# Side-chain swaps in a minibinder against a stress-response A/B barrel protein

The target is a stress-response A/B barrel domain-containing protein, and the binder is a largely helical minibinder of 73 residues.

Target sequence: MVKHVILWQLDDKLSEQEKETIKTEIKQGLEGLHGKIPGLVEIHVNKDGLSSSNADLMLDSLFEDEAALKGYAQHPEHVKVADSKVRPYTKTRVCLDYEV

Starting binder: SLEEQIKALKKKLKNLFKKLQDPNISEEDKDKIYDEYMEVYKQLVAAQAEAAALGLGKGKGAAADDDEWFAAY

A model of the two together, with the target as the first chain:
């Protein structure tokens, strides 16, 4: 199985209210891919970090294999969420993919 | 070659997605382009599975990092 983990920082120009709305929409959009993507086993977005955090949210997802992760990246439902809800509002993306 | 086919299919997906982002597109045309995207996507998945079975592109990272447009989010 393959874990796909991302940490994001949101754009500094966003207000605290805008960040809260955007984090909620990202969580809903990405977690809503559950059941739509072949080989996607689990998907969770953590948006409520403690004040010691320097990232704004985290994607924590699990795929059957690397082929499923590749299919996810290219799937139109994922690309739609990533392009409309994530990419416009994020300045930093750090990704770690690993086998489990 | 299979690698050239995969590259062409990825290019098709990028172009179809750009059409879906057009704010002036009708709902009817959006549905047609989405259906075409799904057809090309299925062809890409099949071609990538064949490439992996043949050991082409070393299997690791070739699909994940070759195209920033389709980075997994």
């Amino acid at each position: 199985m393959v874990k796909h983990v991302i940490l994001w920082q949101l754009d500094d120009k966003l207000s605290e209210q805008e960040k809260e709305t955007i984090k909620t929409e990202i969580k809903q959009g990405l977690e809503g891919l559950h059941g739509k993507i072949p080989g996607l086993v689990e998907i969770h977005v953590n948006k409520d970090g403690l004040s010691s955090s320097n990232a704004d949210l985290m994607l924590d997802s699990l795929f059957e294999d690397e082929a499923a992760l590749k299919g996810y990246a290219q799937h139109p439902e994922h690309v739609k969420v990533a392009d409309s809800k994530v990419r416009p509002y994020t300045k930093t993306r750090v990704c770690l993919d690993y086998e489990v | 070659s299979l690698e050239e086919q995969i590259k062409a299919l990825k290019k098709k997906l990028k172009n179809l997605f750009k059409k879906l982002q057009d704010p002036n597109i009708s709902e009817e045309d959006k549905d047609k382009i989405y259906d075409e995207y799904m057809e090309v996507y299925k062809q890409l998945v099949a071609a990538q599975a064949e490439a992996a079975a043949l050991g082409l592109g070393k299997g690791k990272g070739a699909a994940a990092d070759d195209d920033e447009w389709f980075a997994a989010y």

The target's site is mostly a helical stretch from Leu69 to Arg87, joined by strand residues including His4, Trp8 and Arg93. The starting binder meets it with Phe17 and Gln21 on helix 1, a face of helix 2 running from Tyr34 to Gln48, and Phe70, Ala72 and Tyr73 in the C-terminal loop.

Nothing here is measured: all structures and effects on binding are computed predictions. Each design is made from, and compared with, the best so far, called the reference.

## Design 1: A71Q

Variant A71Q, modelled against the target, shows no appreciable change in affinity. Binder Ala71, in the terminal loop, only grazes target Ala73, His78 and Arg93, and the longer glutamine does no more. Nearby, binder Tyr73 loses its packing against target Arg93. The starting binder remains the reference.

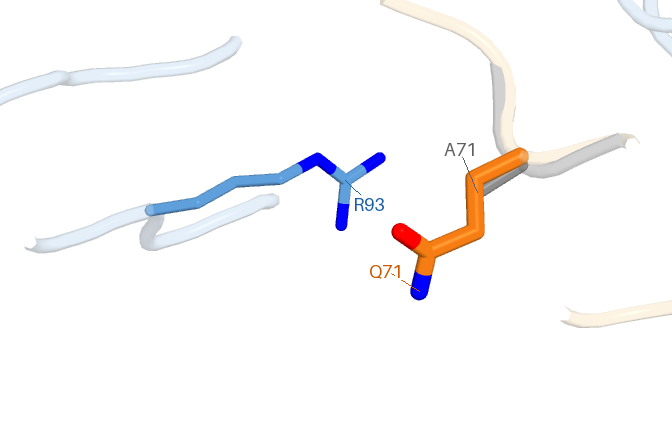
A71Q beside target Arg93, with the old side chain in gray, the new one in orange and the target in blue. These views use one predicted model apiece and draw its polar contacts as dashes; only those that persist from model to model count as bonds in the text.

## Design 2: Y73W

Edited by Y73W, the binder is predicted to hold the target about as strongly. Its last residue, Tyr73, rests against target Trp8, His78, Ala82, Val86, Arg87 and Arg93. Tryptophan keeps that packing and the backbone hydrogen bonds to target Tyr72 and His78, but loses the hydrogen bond to Arg87. The larger ring may offset the loss. The swap is not kept.

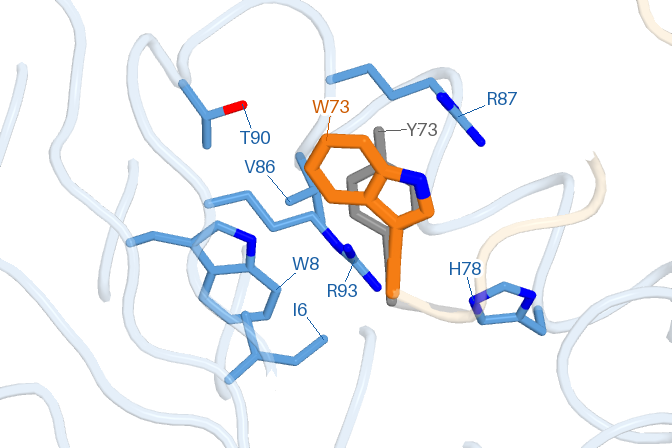
Y73W among target residues including Trp8, His78, Val86, Arg87 and Arg93.

## Design 3: Q21D

With Q21D built in, the target is expected to find the binder an essentially unchanged partner. Gln21, on binder helix 1, hydrogen-bonds to target Asp83, and aspartate replaces that bond with a close approach of negative charges. The contacts suggest a penalty and do not explain its absence. The reference stands.

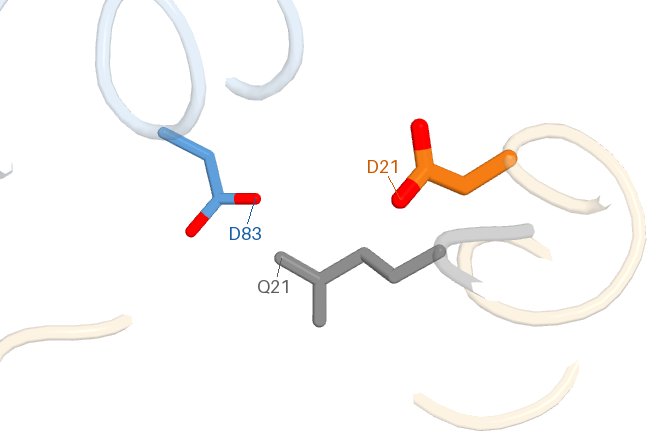
Q21D next to target Asp83.

## Design 4: M38Q, F70D and Y73W

The prediction for M38Q, F70D and Y73W is a setback. In the reference, binder Met38 lies against target Pro76 and binder Phe70 against target Gln74. The variant cannot be placed reliably, so its contacts are unknown. Since Y73W alone is neutral, suspicion falls on trading nonpolar side chains for polar ones at 38 and 70, though neither swap is isolated. None is kept.

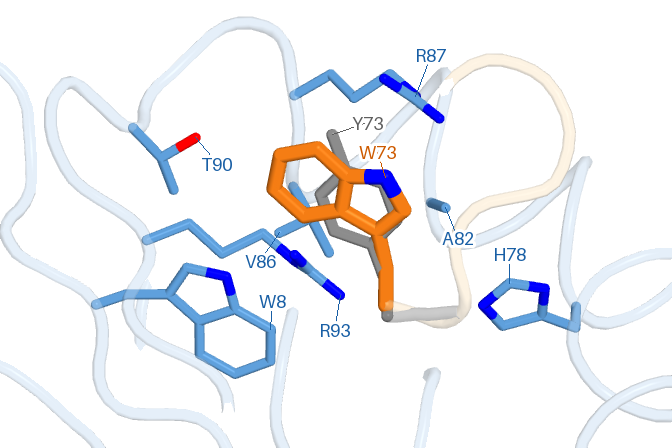
Y73W with target residues including Trp8, His78, Ala82, Arg87 and Arg93.

## Design 5: Q21R, M38Y and Y41Q

As far as predicted binding goes, the combination of Q21R, M38Y and Y41Q is detrimental. In the reference, binder Gln21 bonds to target Asp83, and binder Met38 touches target Pro76. Tyr41, on binder helix 2, covers target Gly71, Gln74 and His75 and hydrogen-bonds to the Gly71 backbone. No trustworthy arrangement emerges for the variant. Losing the Tyr41 ring is a plausible cause, but so is added bulk at 21 or 38. The reference is unchanged.

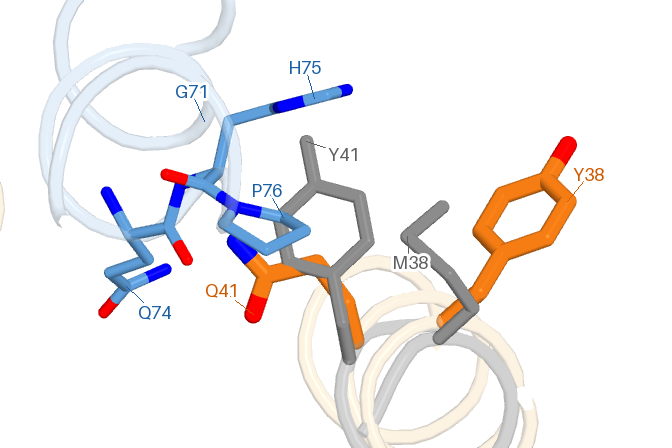
Y41Q and M38Y laid onto the reference pose, beside target Gly71, Gln74, His75 and Pro76.

## Design 6: L44Y, A71Q and Y73D

Together, L44Y, A71Q and Y73D seem to enhance predicted affinity. Binder Asp73 gives up much of tyrosine's packing but still touches target Trp8 and Ala82, keeps its backbone hydrogen bonds, and forms salt bridges with target Arg87 and Arg93. Binder Gln71 now leans on Arg93 and bonds to Arg87 through its own backbone. On helix 2, Tyr44 only brushes target Gln74, where leucine made fuller contact.

Elsewhere, binder Lys30 gains a salt bridge with target Asp83, binder Phe17 shifts from target Lys80 to Arg87, and binder Tyr34 leaves target Pro76 and Glu77 for Lys80. A carboxylate beside arginines is an attractive explanation for the gain, although Y73D is not tested alone. All three swaps enter the new reference.

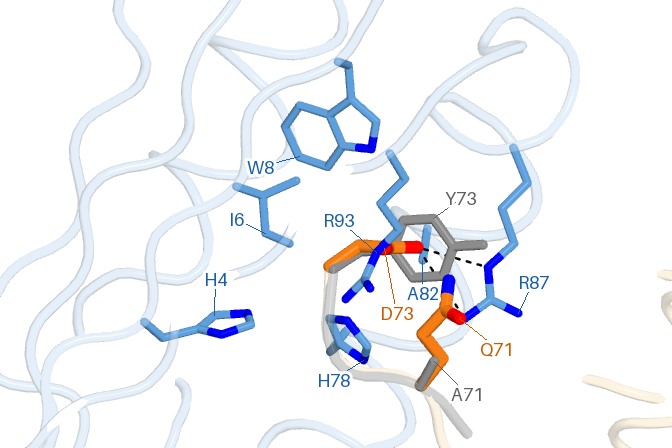
Y73D and A71Q with target residues including Trp8, His78, Ala82, Arg87 and Arg93.

## Design 7: A72Q

Variant A72Q shows a computed loss in affinity. Binder Ala72 nestles against target Tyr72 and Ala73, while its backbone hydrogen-bonds to target His4 and Arg93. Glutamine retains only a glancing contact with Arg93, and new packing between binder Tyr34 and target Asp83 does not compensate. A small side chain probably lets the loop backbone come close enough to bond. Ala72 stays.

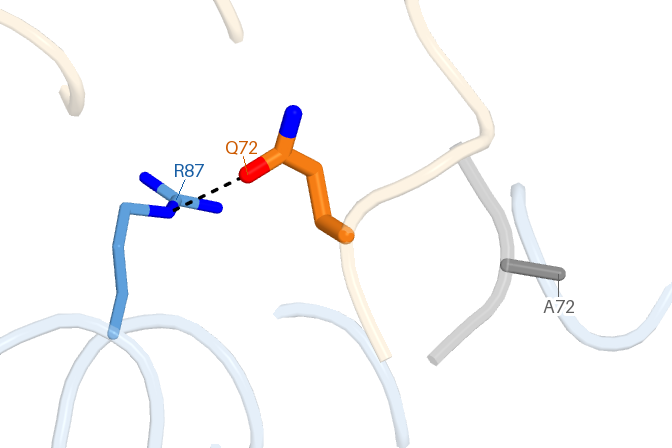
A72Q near target Arg87, with the old binder laid onto the new pose.

## Design 8: Y34L, Y41S and D73I

Edited by Y34L, Y41S and D73I, the binder is predicted to bind far less strongly. In the reference, binder Tyr34 touches target Lys80 and hydrogen-bonds to Asp83, binder Tyr41 spans target Gln74 to Pro76, and binder Asp73 pairs with the target arginines. The variant's placement is uncertain. It lacks both rings and the carboxylate, and any of these losses could contribute. The swaps are dropped.

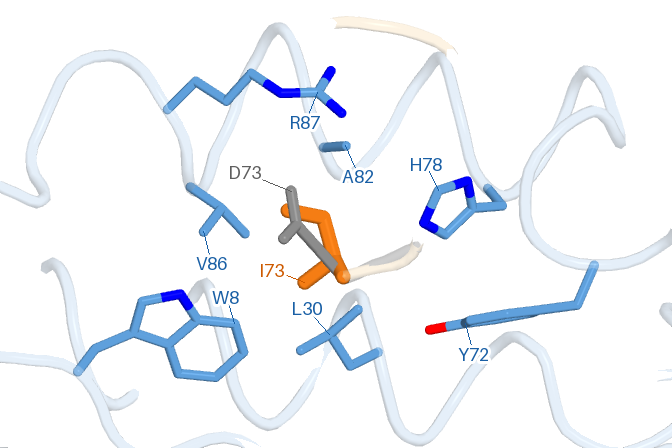
D73I with target residues including Trp8, Tyr72, His78, Ala82 and Arg87.

## Design 9: Y41M

With Y41M built in, the target is expected to find the binder a far looser partner. Binder Tyr41 lies across target Gln74, His75 and Pro76, and with methionine there the complex has no dependable geometry. This single swap suggests that the patch needs a broad, rigid ring, which a flexible chain cannot replace merely by being hydrophobic. Tyr41 stays.

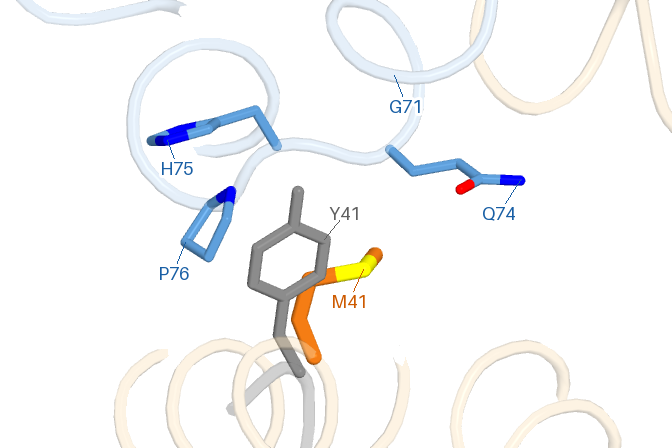
Y41M laid onto the reference pose, beside target Gly71, Gln74, His75 and Pro76.

## Design 10: L20Q, D67E and F70N

The prediction for L20Q, D67E and F70N is a large setback. In the reference, binder Leu20 skims target Val79 and Asp83, binder Asp67 forms a salt bridge with target Lys70, and binder Phe70 sits against target Ala73 and Gln74. The new contacts cannot be read with confidence. Glutamate preserves the charge at 67, so lost nonpolar surface at 70 or 20 may matter more, but the effects are not separated. The reference stands.

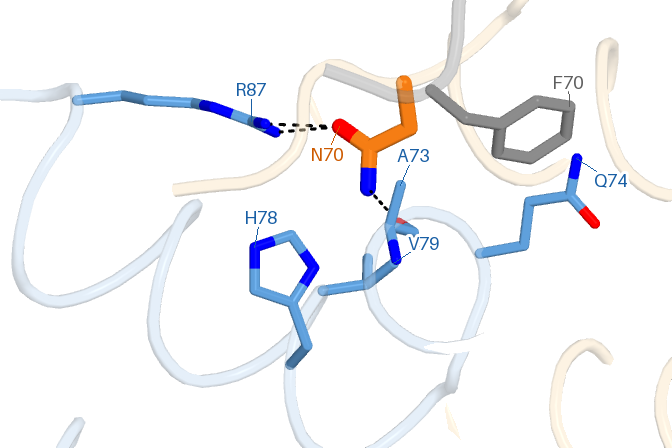
F70N with target Ala73, Gln74, His78, Val79 and Arg87.

## Design 11: F17Y

For modelled binding to the target, F17Y is beneficial. Phe17, on binder helix 1, presses against target Val79 and Arg87. Tyrosine preserves this packing and adds a hydrogen bond to Arg87. The gain probably comes from setting a hydroxyl within reach of the guanidinium group without disturbing the ring's fit. This design becomes the reference.

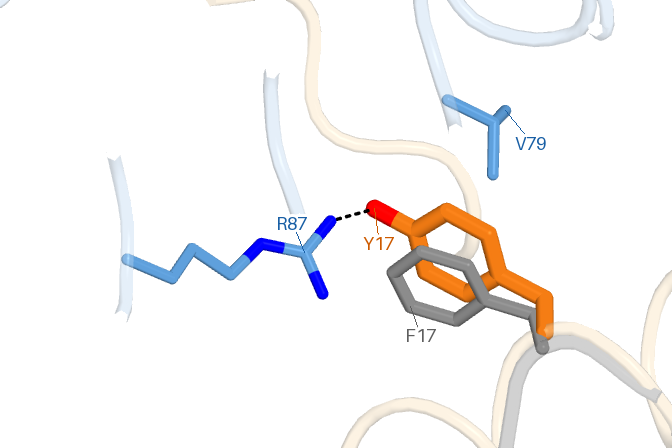
F17Y beside target Val79 and Arg87.

## Design 12: F70Y

F70Y seems to diminish predicted affinity. Binder Tyr70 keeps phenylalanine's contacts with target Ala73 and Gln74, reaches target Lys70 and hydrogen-bonds to Gln74. Binder Trp69 also gains contact with Gln74, but binder Tyr37 loses its packing there and binder Asp67 its hydrogen bond. The hydroxyl may be competing for a target residue that is already well engaged. Phe70 stays.

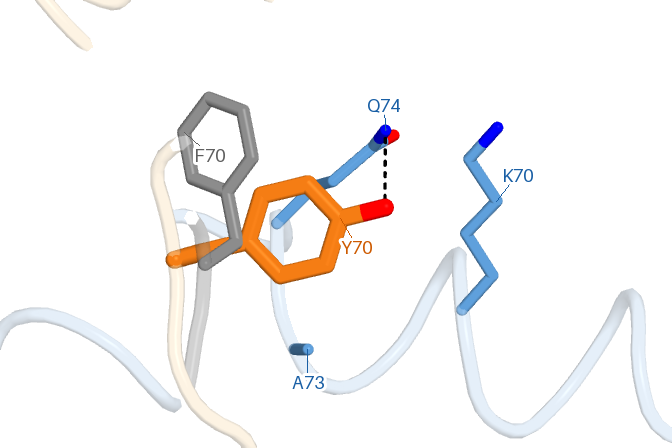
F70Y beside target Lys70, Ala73 and Gln74.

## Design 13: Y17F, Y44L and F70W

The variant with Y17F, Y44L and F70W shows a large computed loss in affinity. Binder Phe17 keeps its packing but cannot hydrogen-bond to target Arg87, and binder Leu44 loses tyrosine's faint contact with target Gln74. Binder Trp70 meets target Ala73 and Gln74 as phenylalanine does. Undoing F17Y probably accounts for some of the decline, though the contacts do not explain its size. None is carried forward.

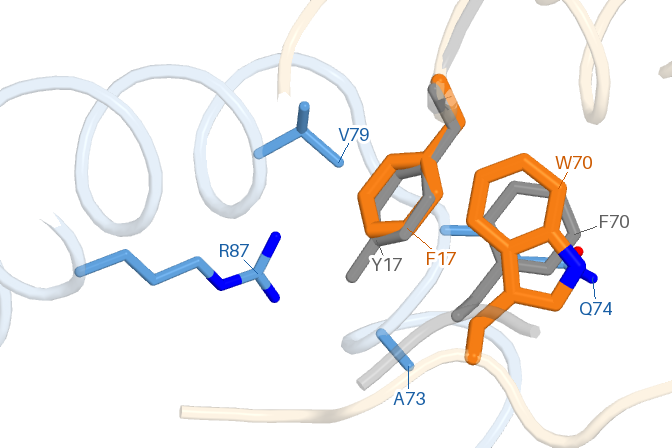
Y17F and F70W with target Ala73, Gln74, Val79 and Arg87.

## Design 14: M38A

Edited by M38A, the binder is predicted to hold the target more strongly. Methionine and alanine at this helix 2 position both touch target Pro76, so the contacts alone do not explain the gain. A methyl group may suffice against the proline ring, with less crowding and no flexible chain to immobilize, and alanine also favors helices. This design becomes the reference.

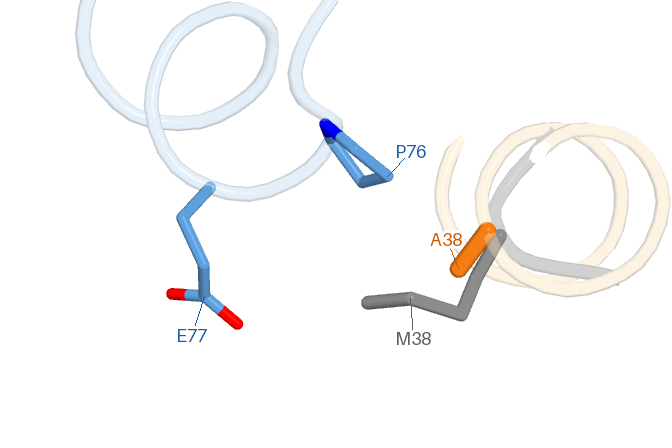
M38A beside target Pro76 and Glu77.

## Design 15: Y44L

With Y44L built in, the target is expected to find the binder much the same partner. Binder Tyr44 only brushes target Gln74, and leucine makes no lasting contact. The position appears peripheral, which suggests that it contributes little to the outcomes of designs 6 and 13. The reference keeps Tyr44.

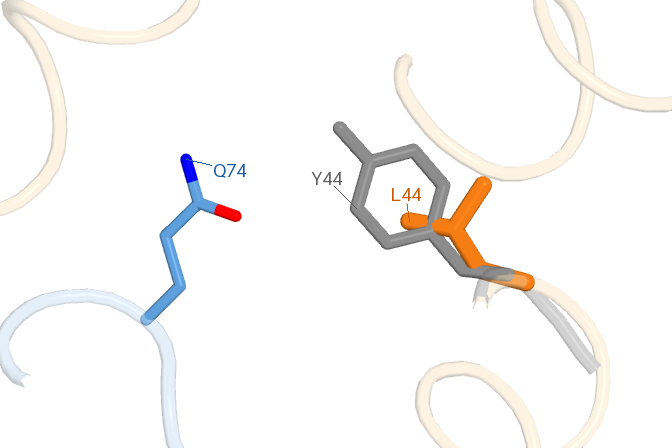
Y44L near target Gln74.

## Design 16: K42E, A63S and F70Y

The prediction for K42E, A63S and F70Y is a setback. Binder position 42, on helix 2, has no persistent target contact with either charge, and Ser63, on helix 3, loses alanine's light touch on target Lys70. Binder Tyr70 still meets target Ala73 and Gln74, but binder Asp67 loses its salt bridge with Lys70. F70Y is a likely contributor, being unfavorable alone in design 12. The reference stands.

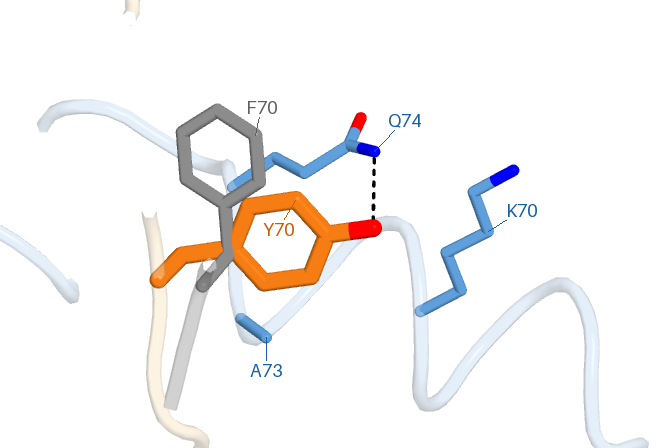
F70Y with target Lys70, Ala73 and Gln74.

## The final design: F17Y, M38A, L44Y, A71Q and Y73D

Design 14 is the best overall. It is predicted to bind far better than the starting binder, and its interface is modelled with confidence.

Final binder: SLEEQIKALKKKLKNLYKKLQDPNISEEDKDKIYDEYAEVYKQYVAAQAEAAALGLGKGKGAAADDDEWFQAD

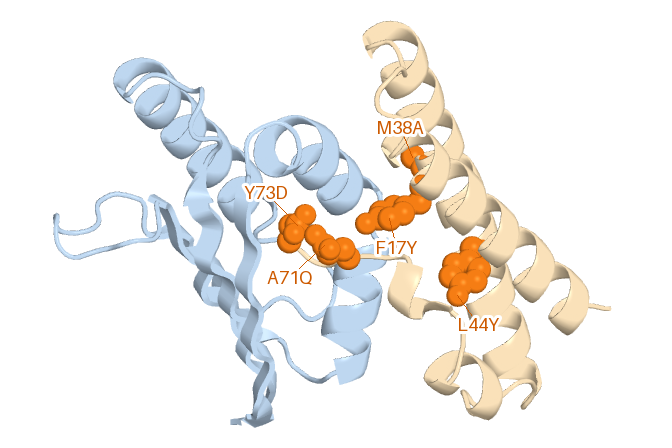
The final complex, with the target in pale blue, the binder in pale orange and side chains that differ from the start as orange spheres.

## What this target wants from a binder

In the binder's terminal loop, the predictions favor acidic residues facing the target's basic ones: Asp73 with target Arg87 and Arg93, and Asp67 with target Lys70. Backbone hydrogen bonds from binder positions 71 to 73 also hold the loop, apparently helped by a small alanine at 72. Phenylalanine is preferred at 70, against target Ala73 and Gln74.

On the helices, they favor binder Tyr41 across target Gln74 to Pro76, a small Ala38 beside that proline, and Tyr17 offering a ring to target Val79 and a hydroxyl to Arg87. Binder Tyr37 lies along target Gln74, Pro76 and Val79, while binder Leu20, Lys30 and Tyr34 surround target Asp83, though none of these is varied alone. Binder positions 21 and 44 tolerate the single swaps tried.

The predictions argue against replacing the ring at 41 with a flexible chain, putting a long side chain at 72, or adding a hydroxyl at 70. Polar residues or tryptophan at 70 and isoleucine at 73 also appear in poorer designs, though only alongside other swaps.